Shaping a minibinder against a phage nuclease

The starting design is an 85-residue minibinder that sets its strands against a helix and the following loop of the target, a nuclease (possibly a single domain) from an unclassified Caudoviricetes virus.

Target: MAPDRDRESNLWGWLRDALPKLTMAKKHVQRIEDSTKSGTPDVEGMIEGGLPFWIELKVAYEQVRSPVVRIKTTDKQVYFALKRTQVGGLSWYLIRVGKHPNRFHFLIHGSQAEHLLDKPVSLDWLHDRSACDPQASAVDILLTAARMKSRM

Starting design: MLTAEEVAELVLKELEKAGEKVTIERKKVRVRGEESLKVSLSVKSEKAAREAVKKIKKNPEAEVKILYVMPRPEDGTYRVVVKEA

Computed backbone of the complex, before any changes:
């Protein structure tokens, strides 16, 4: 469905628009085009003072009326996350659930990626494993993904 | 720096000051692939939950904890969630 790519582009835009707000640090964060076949995540970046990171972008627009959330991911995407994590790298899934004004974000560490493959997860599962507040700003998400302290 | 348990105790005091009946749940969870503590404090008042979180977030010793309100419309409650970051 073309809306999945459009929804992921909107999520990328939300992150991208936060980059100028990181006024205290130099940064290079970019979207990887044509990443689907390789399993390479949608976003690659580094923030001065942090660690290099990768973020796979996922969007679930429908209101969650059941206790489960379905995230479309591929074997190659999961493999990338697991392998990068095994060698000490930072790989994440950023999962947007819901629609404005009840939109939440969950930042899930790559070590948990196999649980997202071909099976739904509960909203509680996302809350349990997210490294961020589900209403965190894009700035806070980027700092967390880079393994920096939350800026205040 | 306060632990998640200590932050949860500060939240509990604020909720009790607001007159709330608080249900507490403790659970081991995985945030960065490592096991850590999650404390959930459930109340019926959204206002009390959000005011408690706002107040505790002003404490610099609590700043590194994951602390937020999770609405639970299916049972009409609001859960203050506290986790190690």
């Amino acid at each position: 469905m073309a809306p999945d790519r459009d929804r992921e582009s909107n999520l990328w835009g939300w992150l991208r628009d936060a980059l100028p707000k990181l006024t205290m640090a130099k940064k290079h964060v970019q979207r990887i085009e044509d990443s689907t076949k390789s399993g390479t995540p949608d976003v690659e970046g580094m923030i001065e003072g942090g660690l290099p990171f990768w973020i796979e972008l996922k969007v679930a627009y429908e209101q969650v009326r059941s206790p489960v959330v379905r995230i479309k991911t591929t074997d190659k995407q999961v493999y990338f996350a697991l392998k990068r994590t095994q060698v000490g790298g930072l790989s994440w899934y950023l999962i947007r659930v819901g629609k404005h004004p009840n939109r939440f974000h969950f930042l899930i560490h790559g070590s948990q990626a196999e649980h997202l493959l071909d099976k739904p997860v509960s909203l509680d599962w996302l809350h349990d494993r997210s490294a961020c507040d589900p209403q965190a700003s894009a700035v806070d998400i980027l700092l967390t993904a880079a393994r920096m302290k939350s800026r205040m | 720096m306060l632990t998640a348990e200590e932050v949860a105790e500060l939240v509990l005091k604020e909720l009790e000051k607001a007159g709330e009946k608080v249900t507490i749940e403790r659970k081991k969870v995985r945030v960065r692939g490592e096991e850590s503590l999650k404390v959930s404090l459930s109340v019926k008042s959204e206002k009390a939950a959000r005011e408690a979180v706002k107040k505790i977030k002003k404490n610099p010793e609590a700043e590194v904890k994951i602390l937020y309100v999770m609405p639970r419309p299916e049972d009409g409650t609001y859960r203050v969630v506290v986790k190690e970051a």

Binder Lys27 and Lys38 form salt bridges with target Asp128, Arg72 with Asp124, and Lys57 with Asp133. Binder Tyr68 and Met70 lie against target His127, while Val31 and Ile66 cover target Ala131. All structures and effects here come from a prediction model and may not reflect real binding.

Each round alters the parent, the best design so far, which stays in place unless a variant beats it. Changed residues are always the binder's, and the partners they contact are the target's.

1. Problem: Val29 in strand 1 packs on Asp128, and Arg50 in helix 2 grazes Gln135. What does V29P+R50S do? Solution: The pair is predicted to destabilize the complex greatly, leaving no reliable pose. Proline lacks a backbone NH and may disrupt the strand, though its effect is not isolated.

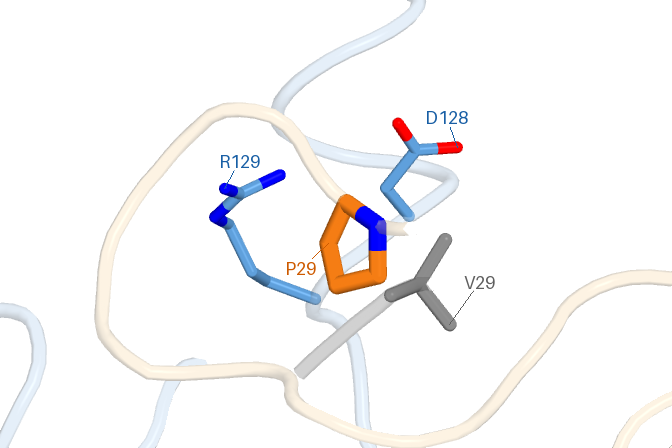
V29P overlaid on the parent's pose near target Asp128 and Arg129, with the old side chain gray, the new one orange and target residues blue. Here and below, any dashes link polar atoms that lie close in one sampled model; the discussion ignores those that don't recur across predictions.

2. Problem: Tyr68 in strand 3 hydrogen-bonds to His127 and packs against it, Asp133 and Pro134. How does Y68W fare? Solution: Tryptophan is predicted to destabilize the complex. Its placement is uncertain, but the larger ring may fit this site poorly.

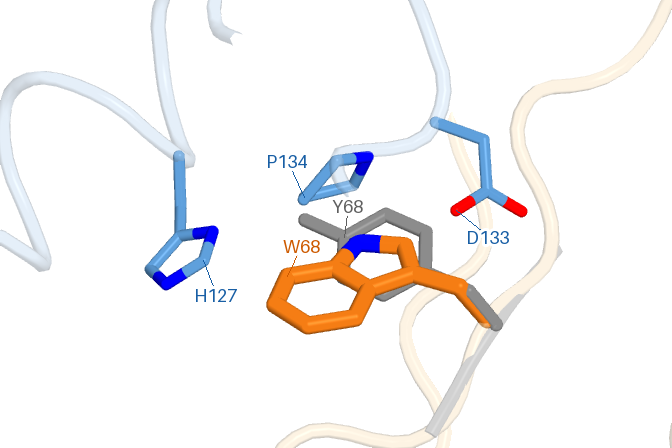
Y68W beside target His127, Asp133 and Pro134.

3. Problem: Met70 in strand 3 rests on His127, and Lys83 in strand 4 hydrogen-bonds to the backbone of His127 and Ser130. What follows from M70T+K83N? Solution: Strong destabilization is predicted, with no dependable pose. Both replacements are shorter and may fall short of their partners.

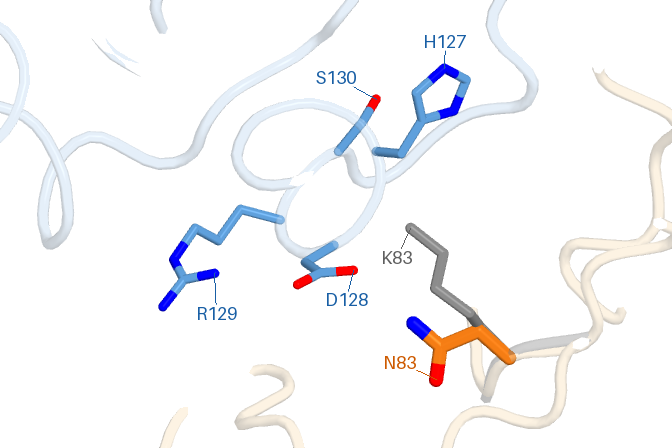
K83N overlaid on the parent's pose near target His127 and Ser130.

4. Problem: In a loop, Arg30 brushes Asp128 and Arg129, and Gly33 brushes Ser111 and Gln112. Arg72 in strand 3 pairs with Asp124, while Lys83 binds the target backbone. What about R30M+G33P+R72L+K83R? Solution: The set is predicted to destabilize the complex severely. The pose is unresolved; leucine cannot keep the Asp124 salt bridge, which may contribute.

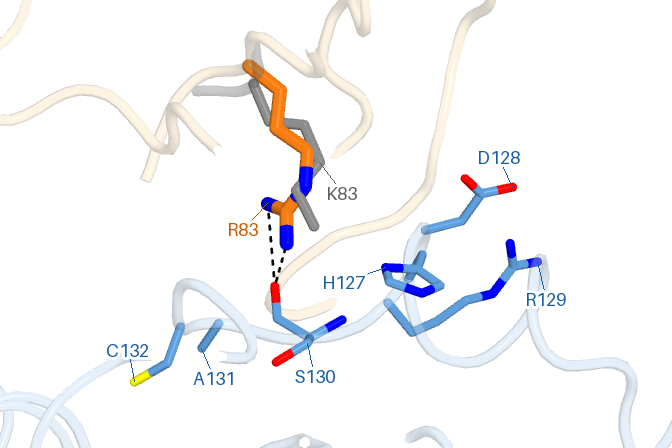
K83R beside the target stretch from His127 to Cys132.

5. Problem: Lys28 in strand 1 has no steady partner, loop Val31 and strand 3 Ile66 pack on Ala131, and Lys38 in strand 2 pairs with Asp128. What is the effect of K28N+V31S+K38D+I66K? Solution: Destabilization is predicted, and the binder cannot be placed reliably. Aspartate may repel Asp128, and polar residues may cover Ala131 poorly.

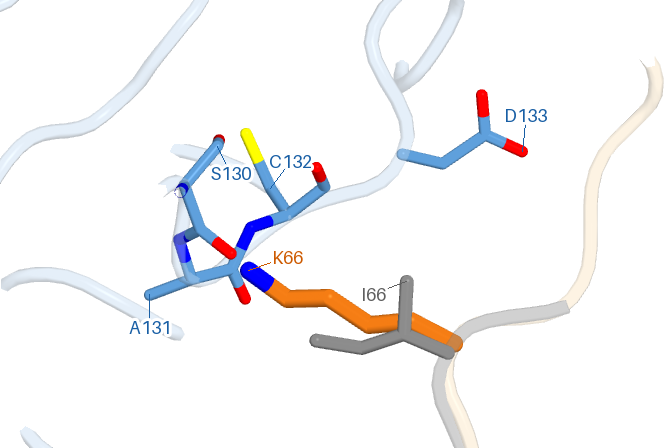
I66K overlaid on the parent's pose near target Ala131 and Asp133.

6. Problem: Tyr68 both hydrogen-bonds to His127 and packs there. What happens with Y68F, which removes only its hydroxyl? Solution: This change is predicted to destabilize the complex sharply, and no trustworthy pose emerges. Since tryptophan also falls short, an aromatic ring alone seems insufficient in this parent.

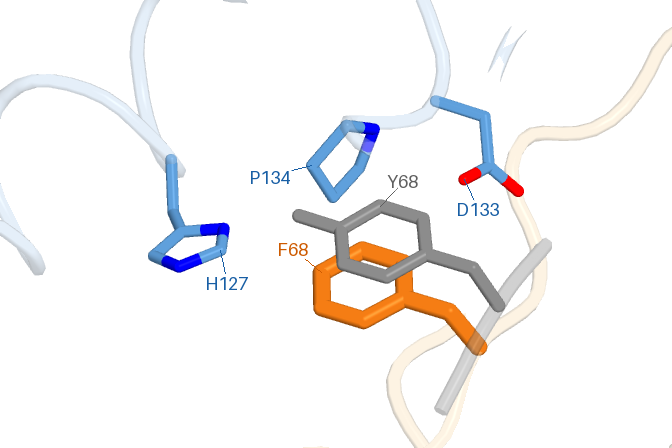
Y68F beside target His127, Asp133 and Pro134.

7. Problem: Loop Arg32 sits near the like-charged Arg147, Lys38 pairs with Asp128, Lys57 in helix 2 pairs with Asp133, and Ile66 touches Ala131. How does R32Y+K38V+K57N+I66V compare? Solution: It is predicted to destabilize the complex. In a shifted pose, Tyr32 packs on Trp92, His109 and Arg147, Met70 reaches Phe104 and Phe106, and Arg50 hydrogen-bonds to Asn102. However, Val38 only skims His127, Asn57 and Val66 lack steady partners, and Lys83 loses its bonds to the target backbone. These losses probably outweigh the gains.

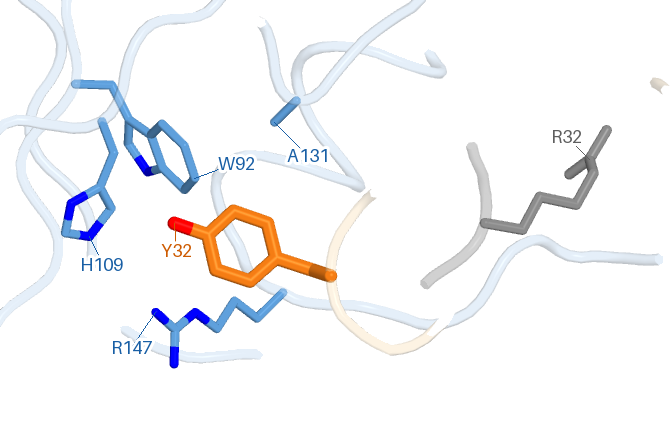
R32Y near target Trp92, His109 and Arg147, with the parent overlaid on the new pose.

8. Problem: Tyr68 lies against His127, Asp133 and Pro134. What does Y68R bring? Solution: The prediction is a destabilized complex with an uncertain pose. Arginine can donate hydrogen bonds, but probably cannot reproduce tyrosine's combination of ring shape and hydroxyl position.

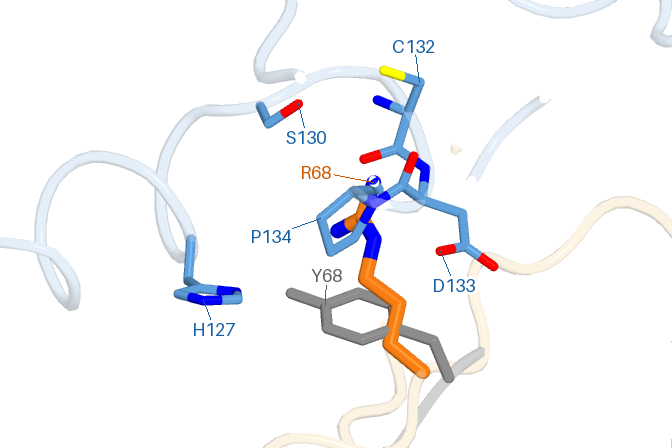
Y68R overlaid on the parent's pose near target His127, Asp133 and Pro134.

9. Problem: Arg30 grazes Asp128 and Arg129, Arg32 neighbors Arg147, Ile66 covers Ala131, and Tyr68 binds His127. Where does R30I+R32K+I66V+Y68L lead? Solution: Marked destabilization is predicted, without a credible pose. Losing Tyr68 is a plausible cause, given the single changes there, but the others may contribute.

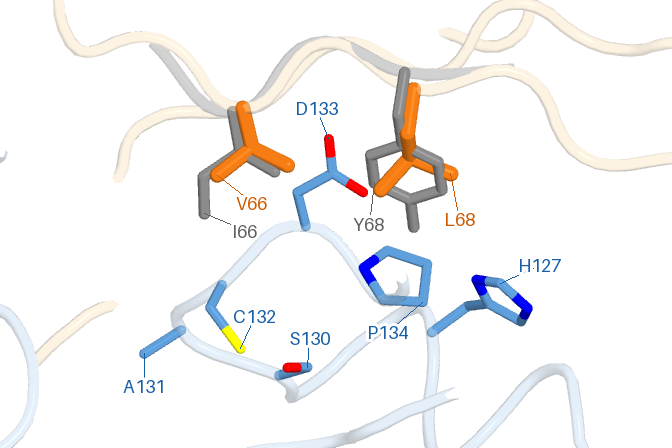
Y68L and I66V overlaid on the parent's pose near target His127, Ala131 and Pro134.

10. Problem: Arg30 lightly touches Asp128 and Arg129, Val31 packs on Ala131, Met70 rests on His127, and Lys83 bonds to the target backbone. What comes of R30Y+V31H+M70S+K83L? Solution: Together they are predicted to destabilize the complex greatly. No pose is dependable, though leucine's inability to make lysine's hydrogen bonds could matter.

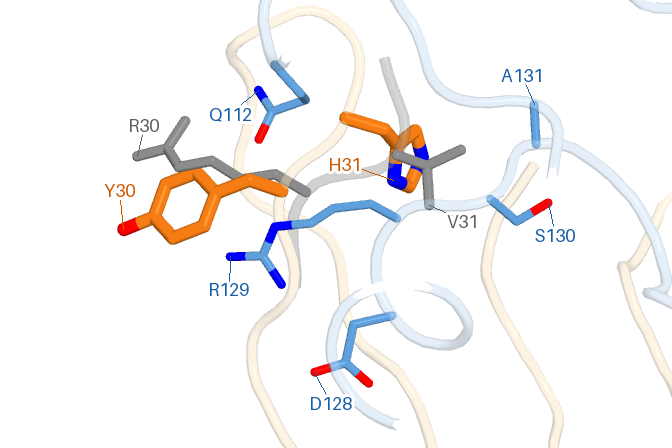
V31H and R30Y overlaid on the parent's pose near target Asp128, Arg129 and Ala131.

11. Problem: Val29 packs on Asp128 and Met70 on His127. What does V29K+M70N do? Solution: Heavy destabilization is predicted, and the pose is undetermined. Lysine might seem suited to Asp128, but lost packing at either position could outweigh any attraction.

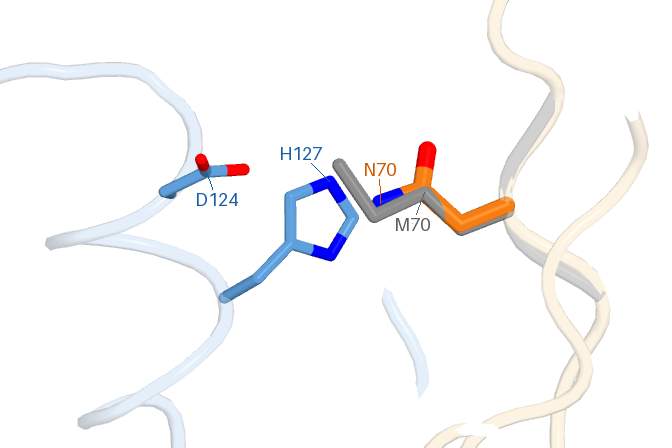
M70N overlaid on the parent's pose near target Asp124 and His127.

12. Problem: Arg32 holds its positive charge close to Arg147. How does R32M fare? Solution: Methionine is predicted to stabilize the complex, and this variant becomes the parent. Met32 packs on Trp92, His109 and Arg147, probably replacing repulsion with useful contact. Tyrosine reaches the same patch in round 7, where the accompanying changes may mask a benefit.

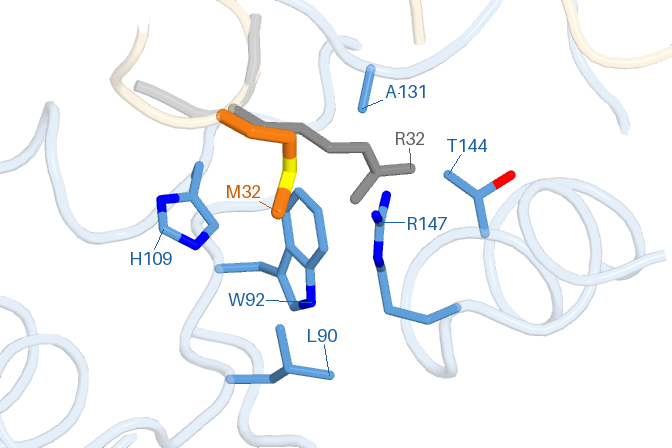
R32M beside target Trp92, His109 and Arg147.

13. Problem: Arg50 grazes Gln135, and Leu67 in strand 3 grazes Asp133. What follows from R50Q+L67Q? Solution: The pair is predicted to destabilize the complex strongly. Gln50 has no steady partner, Gln67 packs on Asp133, and the binder shifts. New packing, including Val31 on Arg129 and Lys38 on His127, apparently cannot offset losing the links from Lys57 to Asp133, Ile66 to Ala131 and Lys83 to Ser130.

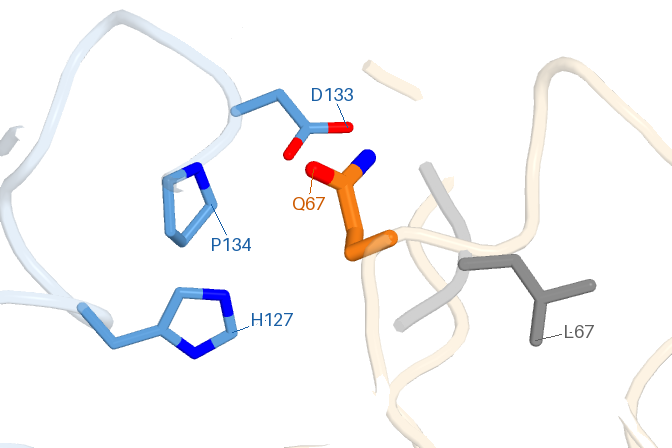
L67Q near target His127, Asp133 and Pro134, with the parent overlaid on the new pose.

14. Problem: Val31 covers Ala131, Met32 lies on the Trp92 patch, Lys38 pairs with Asp128, and Val80 in strand 4 has no steady partner. What about V31S+M32S+K38D+V80I? Solution: A large destabilization is predicted, with no reliable pose. The serines offer little packing surface, and aspartate may again repel Asp128.

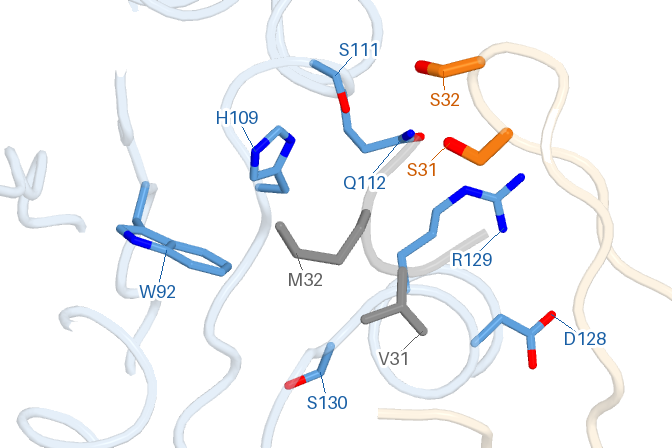
M32S and V31S overlaid on the parent's pose near target Trp92, His109 and Ser130.

15. Problem: Val29 packs on Asp128, Val31 packs on Ala131, loop Val64 brushes Lys149, and Lys83 binds the target backbone. How does V29F+V31L+V64S+K83R compare? Solution: It is predicted to destabilize the complex severely. The pose is uncertain; bulkier side chains may crowd the interface, but no single cause can be assigned.

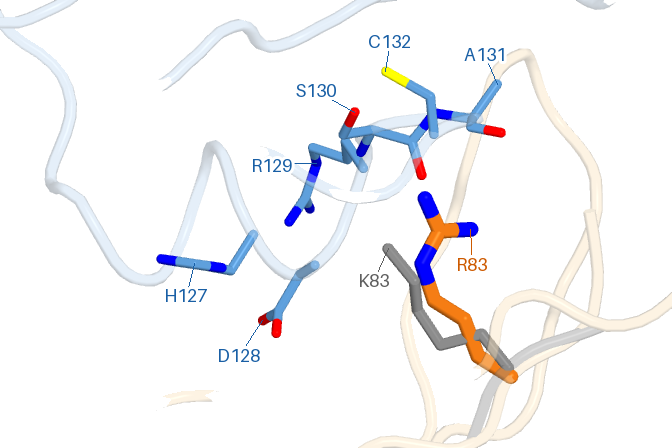
K83R overlaid on the parent's pose beside target His127 to Cys132.

16. Problem: Neither Val11 in helix 1 nor the terminal Ala85 has a steady partner. What is the effect of V11L+A85L? Solution: The pair is predicted to stabilize the complex greatly and is carried forward. Leu85 packs on Ala131 and Arg147, while Leu11 still makes no steady target contact. Lys27 gains packing on Asp128, Met70 reaches Phe104, and Met32's backbone hydrogen-bonds to Ser111. Broader packing may explain the gain, though Leu11 could help through the fold. The Lys57 salt bridge and Tyr68's hydrogen bond to His127 disappear, so neither seems essential here.

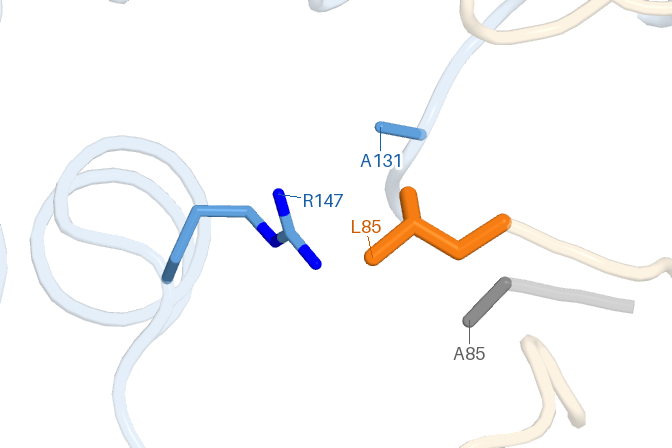
A85L beside target Ala131 and Arg147.

17. Problem: Met32 contacts the Trp92 patch and Ser111, Ile66 covers Ala131, Met70 packs on Phe104, His127 and Pro134, and loop Glu74 has no steady partner. Where does M32N+I66L+M70E+E74K lead? Solution: Stabilization is predicted, making this the new parent. The pose shifts, and Asn32 packs on Met148 and Arg151, hydrogen-bonding to the backbones of Lys149 and Arg151. Glu34 also engages Arg151, Arg30 meets Gln112, and Lys74 forms a salt bridge with Glu62. Leu66 keeps Ala131, while Leu85 leaves Ala131 and Arg147. Glu70 packs on His127, close to the like-charged Asp124. The new polar links probably help, although no change is tested alone.

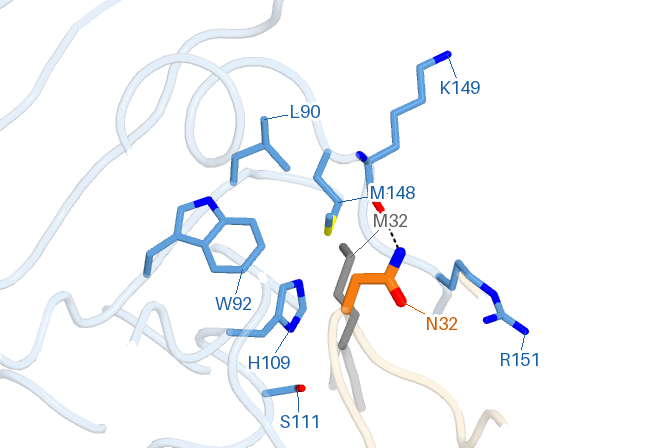
M32N among target Trp92, His109, Met148, Lys149 and Arg151.

18. Problem: Glu70 packs on His127 with its negative charge near Asp124. What does E70K do? Solution: The reversal is predicted to destabilize the complex sharply. Lys70 forms a salt bridge with Asp124 and keeps His127, but the binder moves. Asn32 loses Met148 and Lys149, and Lys27 loses its packing on Asp128. The local attraction seems to cost more elsewhere than it gains.

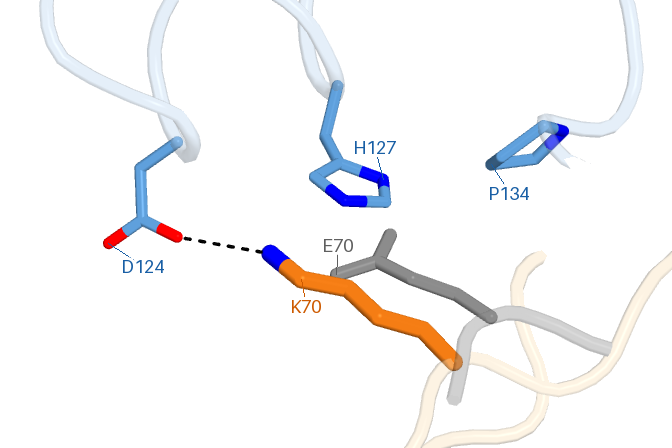
E70K beside target Asp124, His127 and Pro134.

19. Problem: Loop Glu34 packs on Arg151, and their backbones share a hydrogen bond. How does E34Q fare? Solution: Predicted stability is essentially unchanged, so the parent stays. Gln34 keeps both interactions, suggesting that they need no negative charge.

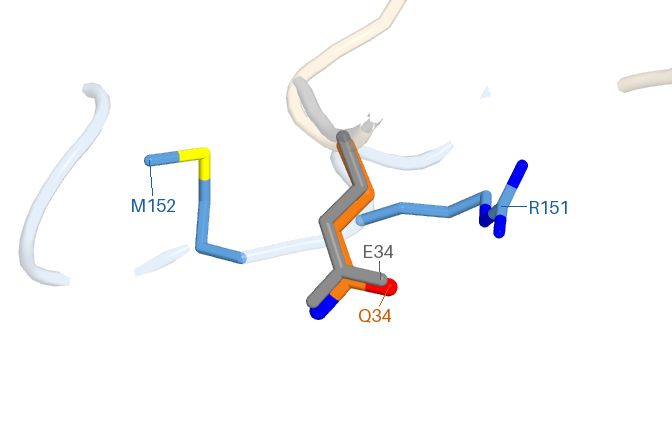
E34Q beside target Arg151 and Met152.

The best design comes from round 17. It carries V11L+R32N+I66L+M70E+E74K+A85L and is predicted to form a much more stable complex than the start, with a confidently modelled interface.

Final design: MLTAEEVAELLLKELEKAGEKVTIERKKVRVNGEESLKVSLSVKSEKAAREAVKKIKKNPEAEVKLLYVEPRPKDGTYRVVVKEL

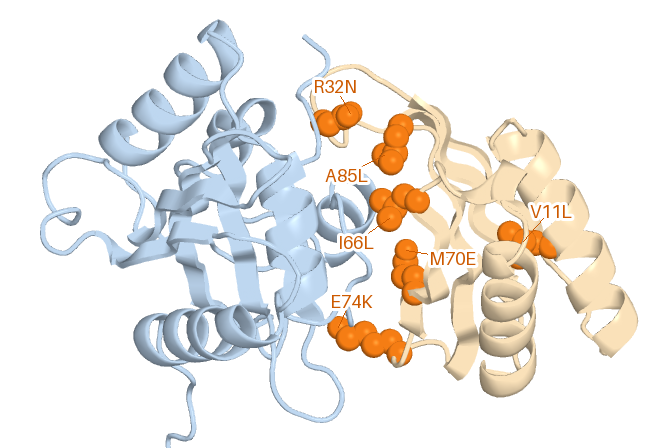
The final complex, with the target pale blue, the binder pale orange and side chains that differ from the start as orange spheres.

The predictions favor positive side chains facing this target's acids: binder Lys27 and Lys38 at Asp128, Arg72 at Asp124, and Lys74 at Glu62. They also favor lysine at binder position 83, bonding to the backbone of target His127, Asp128 and Ser130. Packing comes from binder Val29 on Asp128, Val31 and Leu66 on Ala131, Tyr68 on Asp133 and Pro134, Pro71 on Phe104, and Leu85 on Met148. Position 32 suits an uncharged residue: methionine on the target's Trp92 patch or, in the final pose, asparagine along its C-terminal tail, where position 34 accepts glutamate or glutamine.

The predictions disfavor replacing binder Tyr68, keeping arginine at 32 beside target Arg147, and putting lysine at 70 in the final design. Changing Lys38 or Lys83 also looks risky, though this evidence comes only from combined changes. A new salt bridge appears worthwhile only if the rest of the interface stays seated.